The target was YajA, a protein from Enterobacteriaceae, and the sequence used may represent a single domain of it. The site was a largely helical surface on which aromatic and aliphatic side chains lay among polar and charged ones.

Target sequence: MQNKPTPEEVKNARVAAGLTLKEAADIFGYQLNSWQMKESAGKASRSLSIGEYQYLLLLANMHPSYRLVKNNLPYLQMQV

The starting design was a 72-residue minibinder: LPDESLAPPEGGPAAGGKEQLQYFQSLVEQARKENPEEANPSPEQNALNAALLAEYKEEFAKDDAEVLRRRQ

Predicted complex (target, then binder):
Amino acid sequence: MQNKPTPEEVKNARVAAGLTLKEAADIFGYQLNSWQMKESAGKASRSLSIGEYQYLLLLANMHPSYRLVKNNLPYLQMQV
Amino acid sequence: LPDESLAPPEGGPAAGGKEQLQYFQSLVEQARKENPEEANPSPEQNALNAALLAEYKEEFAKDDAEVLRRRQ
């Protein structure tokens, strides 16, 4: 979790969260092309930050330390 | 693991609560502010980005179609 995620890791988390590319871009405040670069290899590649990736993992129910609580007002629950 | 230098603050309400979630959300906002040209590129930069992404267009479409299919 200390390094920025690879494009494949970002794609896997987004898909696991059930988000289209546009939906993910909107959540993180990026234009679609800018988000797509976070999931691209080669010259198109731009890194998603560690903080952004942590939030994406929460949305995907994949964060190593926390899970969102399923209810009307989401909360984090620390994994024990 | 609680480590004040690396972990989100532990001094608020119970760890893992709403305030902790808001902290993670604030990291997203901070990242966008630190790289505004990536979040909101000029029209010219956006066109260049689209050109760089052109070879991945079909892959992106397949990925989105699968997401939408699973949503059914």

Every structure and outcome described here was computed by a predictive model, and none was measured.

The binder's first helix lay against target F28, Y55, L58 and Y66. A connecting loop crossed target Y30 and Q31, and the second helix ran past target N33 and M37 to form salt bridges with K11, R14 and E23. Each variant was made from the incumbent, the best design up to that point, and compared with it.

The first variant, P41L, had much lower predicted affinity than the start. In the connecting loop, proline had rested against target Q31, whereas leucine found no stable partner, and binder N46 lost its hydrogen bond to target N33. Proline restricts the backbone, so it may have been shaping the approach to the second helix. The starting design remained the incumbent.

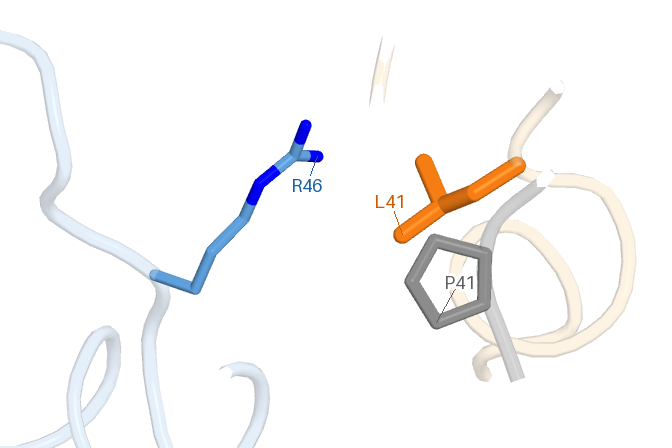
P41L near target R46, with the old binder laid onto the new pose, the old side chain gray, the new one orange and the target blue. Each close-up shows one of several predicted models, with close polar atoms joined by dashes; the text follows the consensus of the predictions, so the two can differ.

D3N and F24Y together improved predicted binding, and the variant became the incumbent. Near the binder's N-terminus, where aspartate had made no lasting contact, N3 formed a backbone hydrogen bond with target N71. Binder S5 also bonded to N71 and paired with the backbone of target V69, while binder E4 met target L68. In the first helix, Y24 kept phenylalanine's contacts with target Q54, L58 and Y66 but gave up Y55. The attachment of the N-terminal segment along the target's strand plausibly explained the gain, although neither mutation could be credited alone.

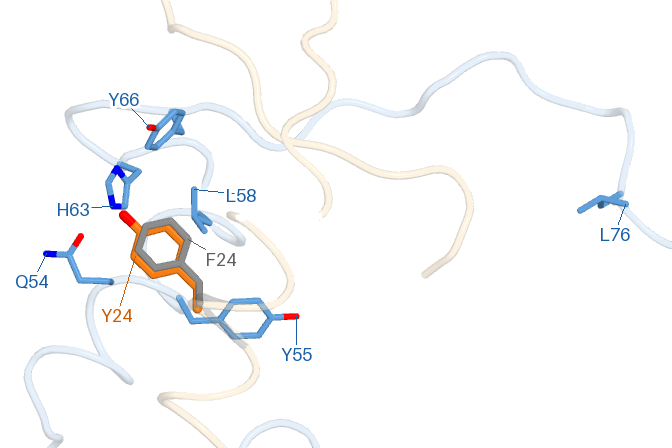
F24Y among target Q54, Y55, L58, H63, Y66 and L76.

N35H was predicted to be harmful and was dropped. Neither side chain at this loop position engaged the target steadily, yet the pose shifted. Binder Y24 and A39 gained contact with target Y55 and Y30, respectively, while the N-terminal segment lost its backbone bonds to target V69 and N71 and the contact between E4 and target L68. The local contacts did not explain why the binder moved.

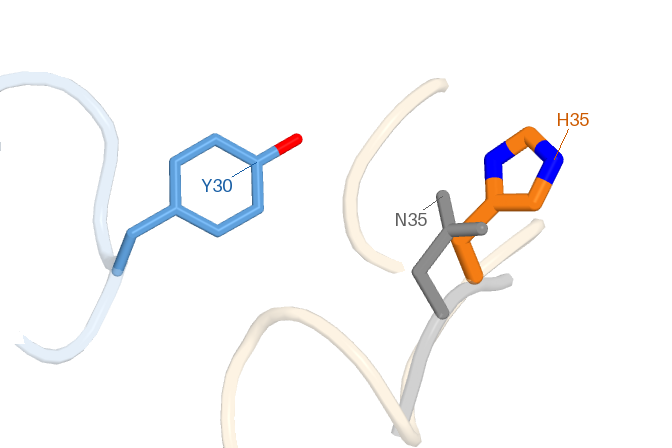
N35H with target Y30.

N46D, in the second helix, reduced predicted binding and was set aside. Aspartate preserved asparagine's hydrogen bond to target N33, but the pose shifted, with the same gains and N-terminal losses as in N35H. The added charge may have been responsible, since the two side chains are almost identical in shape.

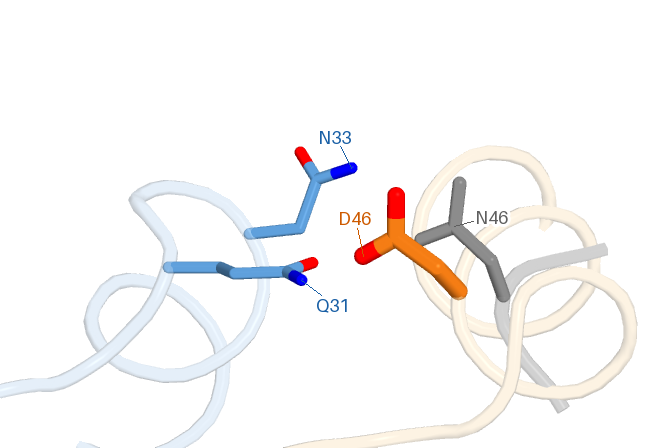
N46D beside target Q31 and N33.

With S5T, predicted affinity was higher, and the mutation was carried forward. This residue lay in the short binder strand that now ran alongside the target's. Threonine kept the backbone bond to target V69 but lost serine's hydrogen bond to target N71. Binder E4 also eased away from target L68, and binder Q25 lost its hydrogen bond to target Y55. These losses did not account for an improvement, but β-branched residues favor extended backbones, so threonine may have steadied the strand.

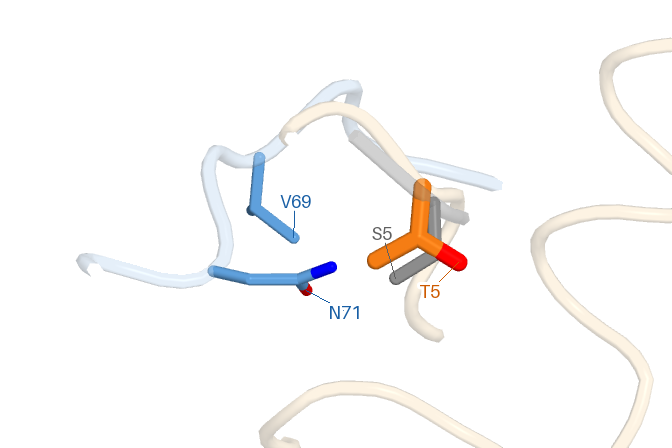
S5T alongside target V69 and N71.

The pair Y24Q and N49E made the design far less likely to bind, by the model, and was discarded. In the incumbent, Y24 lay against target Q54, L58 and Y66 and hydrogen-bonded to H63; glutamine retained only L58. In the second helix, E49 kept asparagine's contact with target M37 and added a salt bridge to target R46, while binder N46 lost its bond to target N33. Removal of the aromatic ring was a likely cost, though the two effects were not separated.

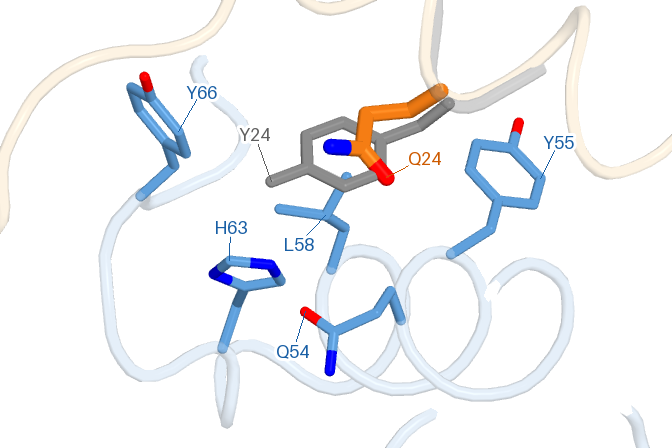
Y24Q among target Q54, Y55, L58, H63 and Y66.

V28E sharply lowered predicted affinity, leaving the incumbent in place. From the first helix, valine had fitted against target F28, E52 and Y55. Glutamate lost Y55, and binder L6, Y24 and A31 parted from target L68, Y66 and E52, respectively. A carboxylate was probably ill suited to a spot lined by aromatic rings and another acid.

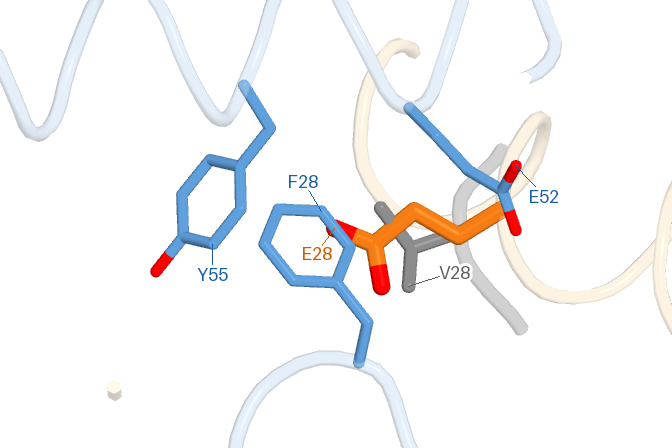
V28E facing target F28, E52 and Y55.

A7W combined with V28R was predicted to be very harmful, and neither was kept. In the binder strand, W7 preserved alanine's backbone bond to target R67 and added contact with V69. R28, like glutamate before it, held target F28 and E52 but lost Y55, and neighboring contacts along the first helix fell away. Tryptophan's share was unknown, but similar losses with opposite charges suggested that position 28 needed a compact, nonpolar side chain.

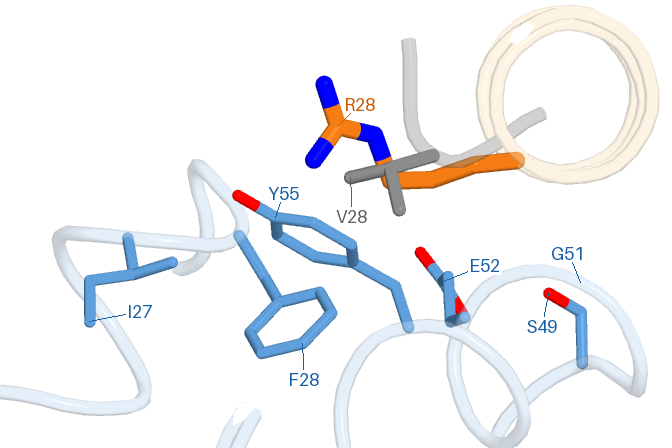
V28R with target I27, F28, S49, G51, E52 and Y55.

L27V left predicted binding essentially unchanged, so the incumbent stood. Both side chains reached from the first helix to target G51. Glycine leaves the backbone exposed, and the shorter hydrophobic residue apparently covered it about as well.

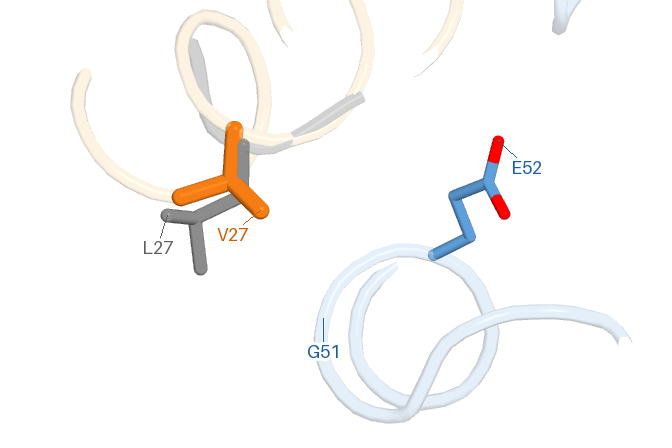
L27V next to target G51 and E52.

Predicted affinity was lower with A39L and P41E, which were not adopted. In the connecting loop, L39 settled against target G29 and Y30, which alanine had only grazed. E41 replaced proline's contact with target Q31 by a hydrogen bond from its backbone, and added a hydrogen bond to target S34 and a salt bridge to R46. Binder E38, however, lost its backbone bonds to target Q31 and S34. The new interactions seemed to come at the expense of the loop's existing fit.

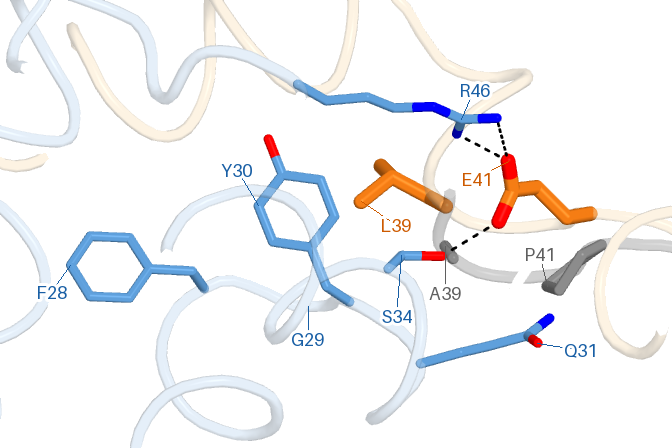
A39L and P41E with target F28, G29, Y30, Q31, S34 and R46.

N49Y was predicted to be harmless but no real help, and was not retained. Asparagine had touched target M37 alone, whereas tyrosine also covered N33 and S34 and hydrogen-bonded to R46. Meanwhile, binder E38 lost its backbone bond to target Q31 and its salt bridge to target K38, so gains and losses may have cancelled.

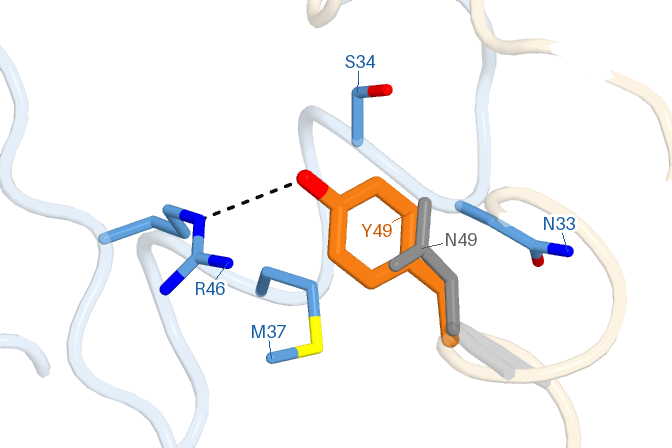
N49Y against target N33, S34, M37 and R46.

Y24S reduced predicted binding, and tyrosine stayed. Serine merely brushed target Y55 and L58, giving up the ring's close fit with Q54, L58 and Y66 and its hydrogen bond to H63. As a single mutation, it supported the inference that this patch favored a large aromatic side chain over a smaller polar one.

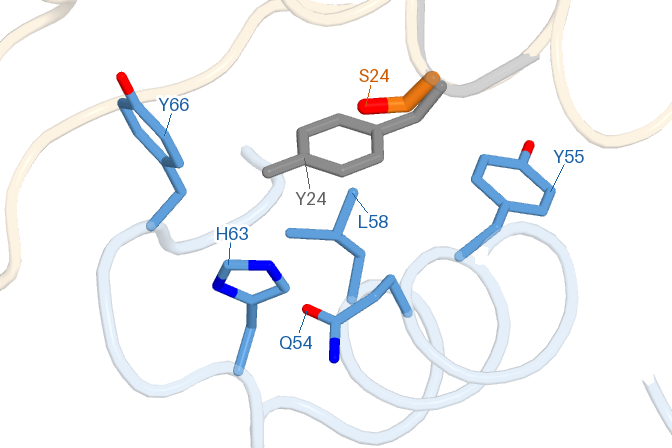
Y24S with target Q54, Y55, L58, H63 and Y66.

E4Y raised predicted affinity and gave a new incumbent. Glutamate in the binder strand had hardly reached target L68 and V69, but tyrosine lay against both and against K70. Its ring probably supplied a broad surface for these side chains, including the aliphatic stem of the lysine, reinforcing the backbone pairing.

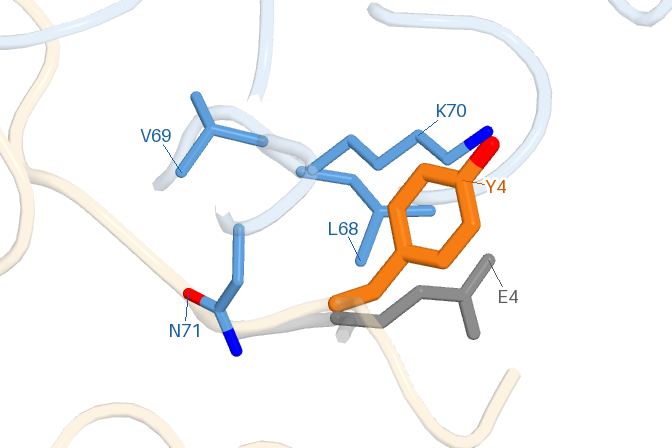
E4Y alongside target L68, V69, K70 and N71.

The variant carrying A7P and E59N was much less likely to bind, by the model, and was rejected. A7 had paired with the backbone of target R67 and touched V69, and proline did neither. The pose shifted, and binder N3, Y4 and T5 lost contacts along the same stretch. In the second helix, N59 gave up glutamate's salt bridge to target K11. Proline lacks the amide hydrogen used in strand pairing, which offered a likely cause, though the lost bridge may also have mattered.

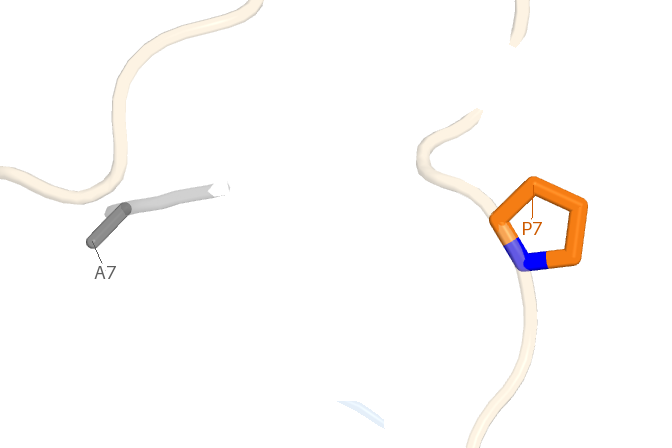
A7P, with the old binder laid onto the new pose and no target residue close enough to draw.

P41D greatly reduced predicted binding and was not carried forward. Aspartate exchanged proline's contact with target Q31 for a salt bridge to target R46, while binder E38 and N46 lost hydrogen bonds to target Q31 and N33, respectively. Variants with leucine, glutamate or aspartate here had all disturbed nearby bonds, consistent with a structural role for proline.

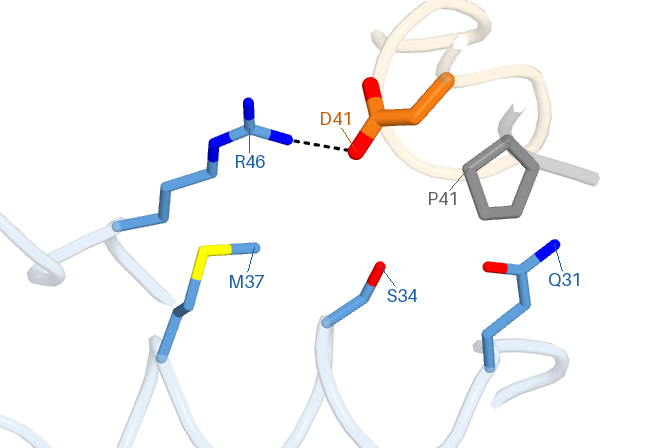
P41D near target Q31, S34, M37 and R46.

With E38D and V67T, predicted affinity was about the same, and the incumbent was retained. D38 preserved glutamate's contacts with target Y30, Q31, S34 and K38 and added a salt bridge to R46. Toward the end of the second helix, T67 kept valine's contacts with target G18, L19 and T20 but lost V15. Both conservative changes may have been tolerated, or they may have offset each other.

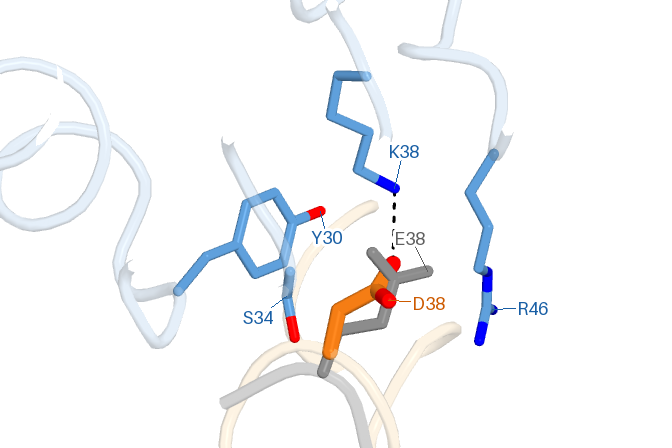
E38D among target Y30, S34, K38 and R46.

A39K together with A50L was predicted to be harmful, and the pair was dropped. Both alanines had only skimmed the target; K39 in the loop now met target G29, and L50 in the second helix met target N33. Binder V28 and R32 lost contact with target E52 and G29, respectively, and binder E38 lost its backbone bond to target Q31. The added bulk at either position may have displaced its neighbors.

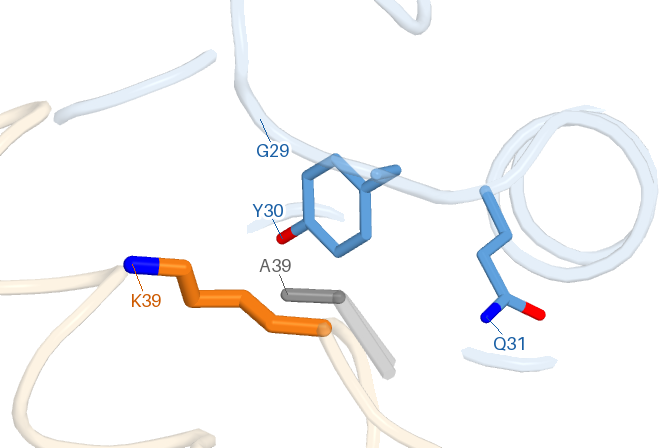
A39K beside target G29, Y30 and Q31.

The best design overall carried D3N, E4Y, S5T and F24Y, and its predicted binding was greatly improved over the start, with a confidently modelled interface.

Final sequence: LPNYTLAPPEGGPAAGGKEQLQYYQSLVEQARKENPEEANPSPEQNALNAALLAEYKEEFAKDDAEVLRRRQ

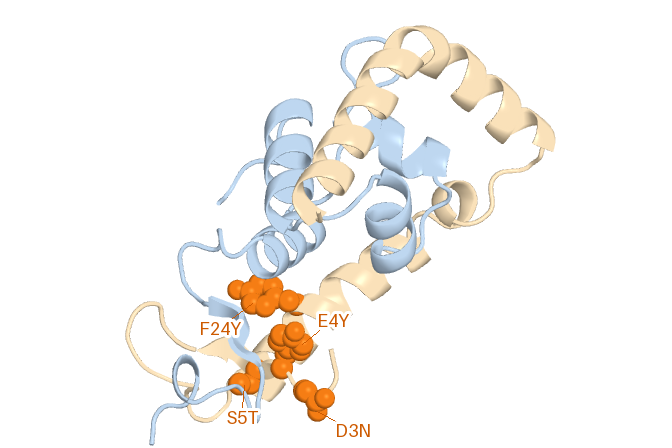
The final complex, with the target pale blue, the binder pale orange and the side chains that differ from the start as orange spheres.

The predictions favored a binder that paired a short strand with the target segment from R67 to N71, through the backbones of binder positions 3, 5 and 7, with an aromatic residue at 4 and threonine at 5. In the first helix they favored an aromatic ring at 24, against target L58 and Y66, and a compact hydrophobic residue at 28, against target F28 and Y55; either leucine or valine served at 27. The binder's loop fared best with a small residue at 39, proline at 41 and an acid at 38 that bridged to target K38 while its backbone bonded to Q31 and S34. The second helix retained neutral N46 against target N33, along with nonpolar contacts and acids facing target K11 and R14 that were mostly untested individually. The predictions disfavored proline in the strand, charge at 28, smaller polar residues at 24, and new salt bridges or added bulk that came at the cost of existing hydrogen bonds.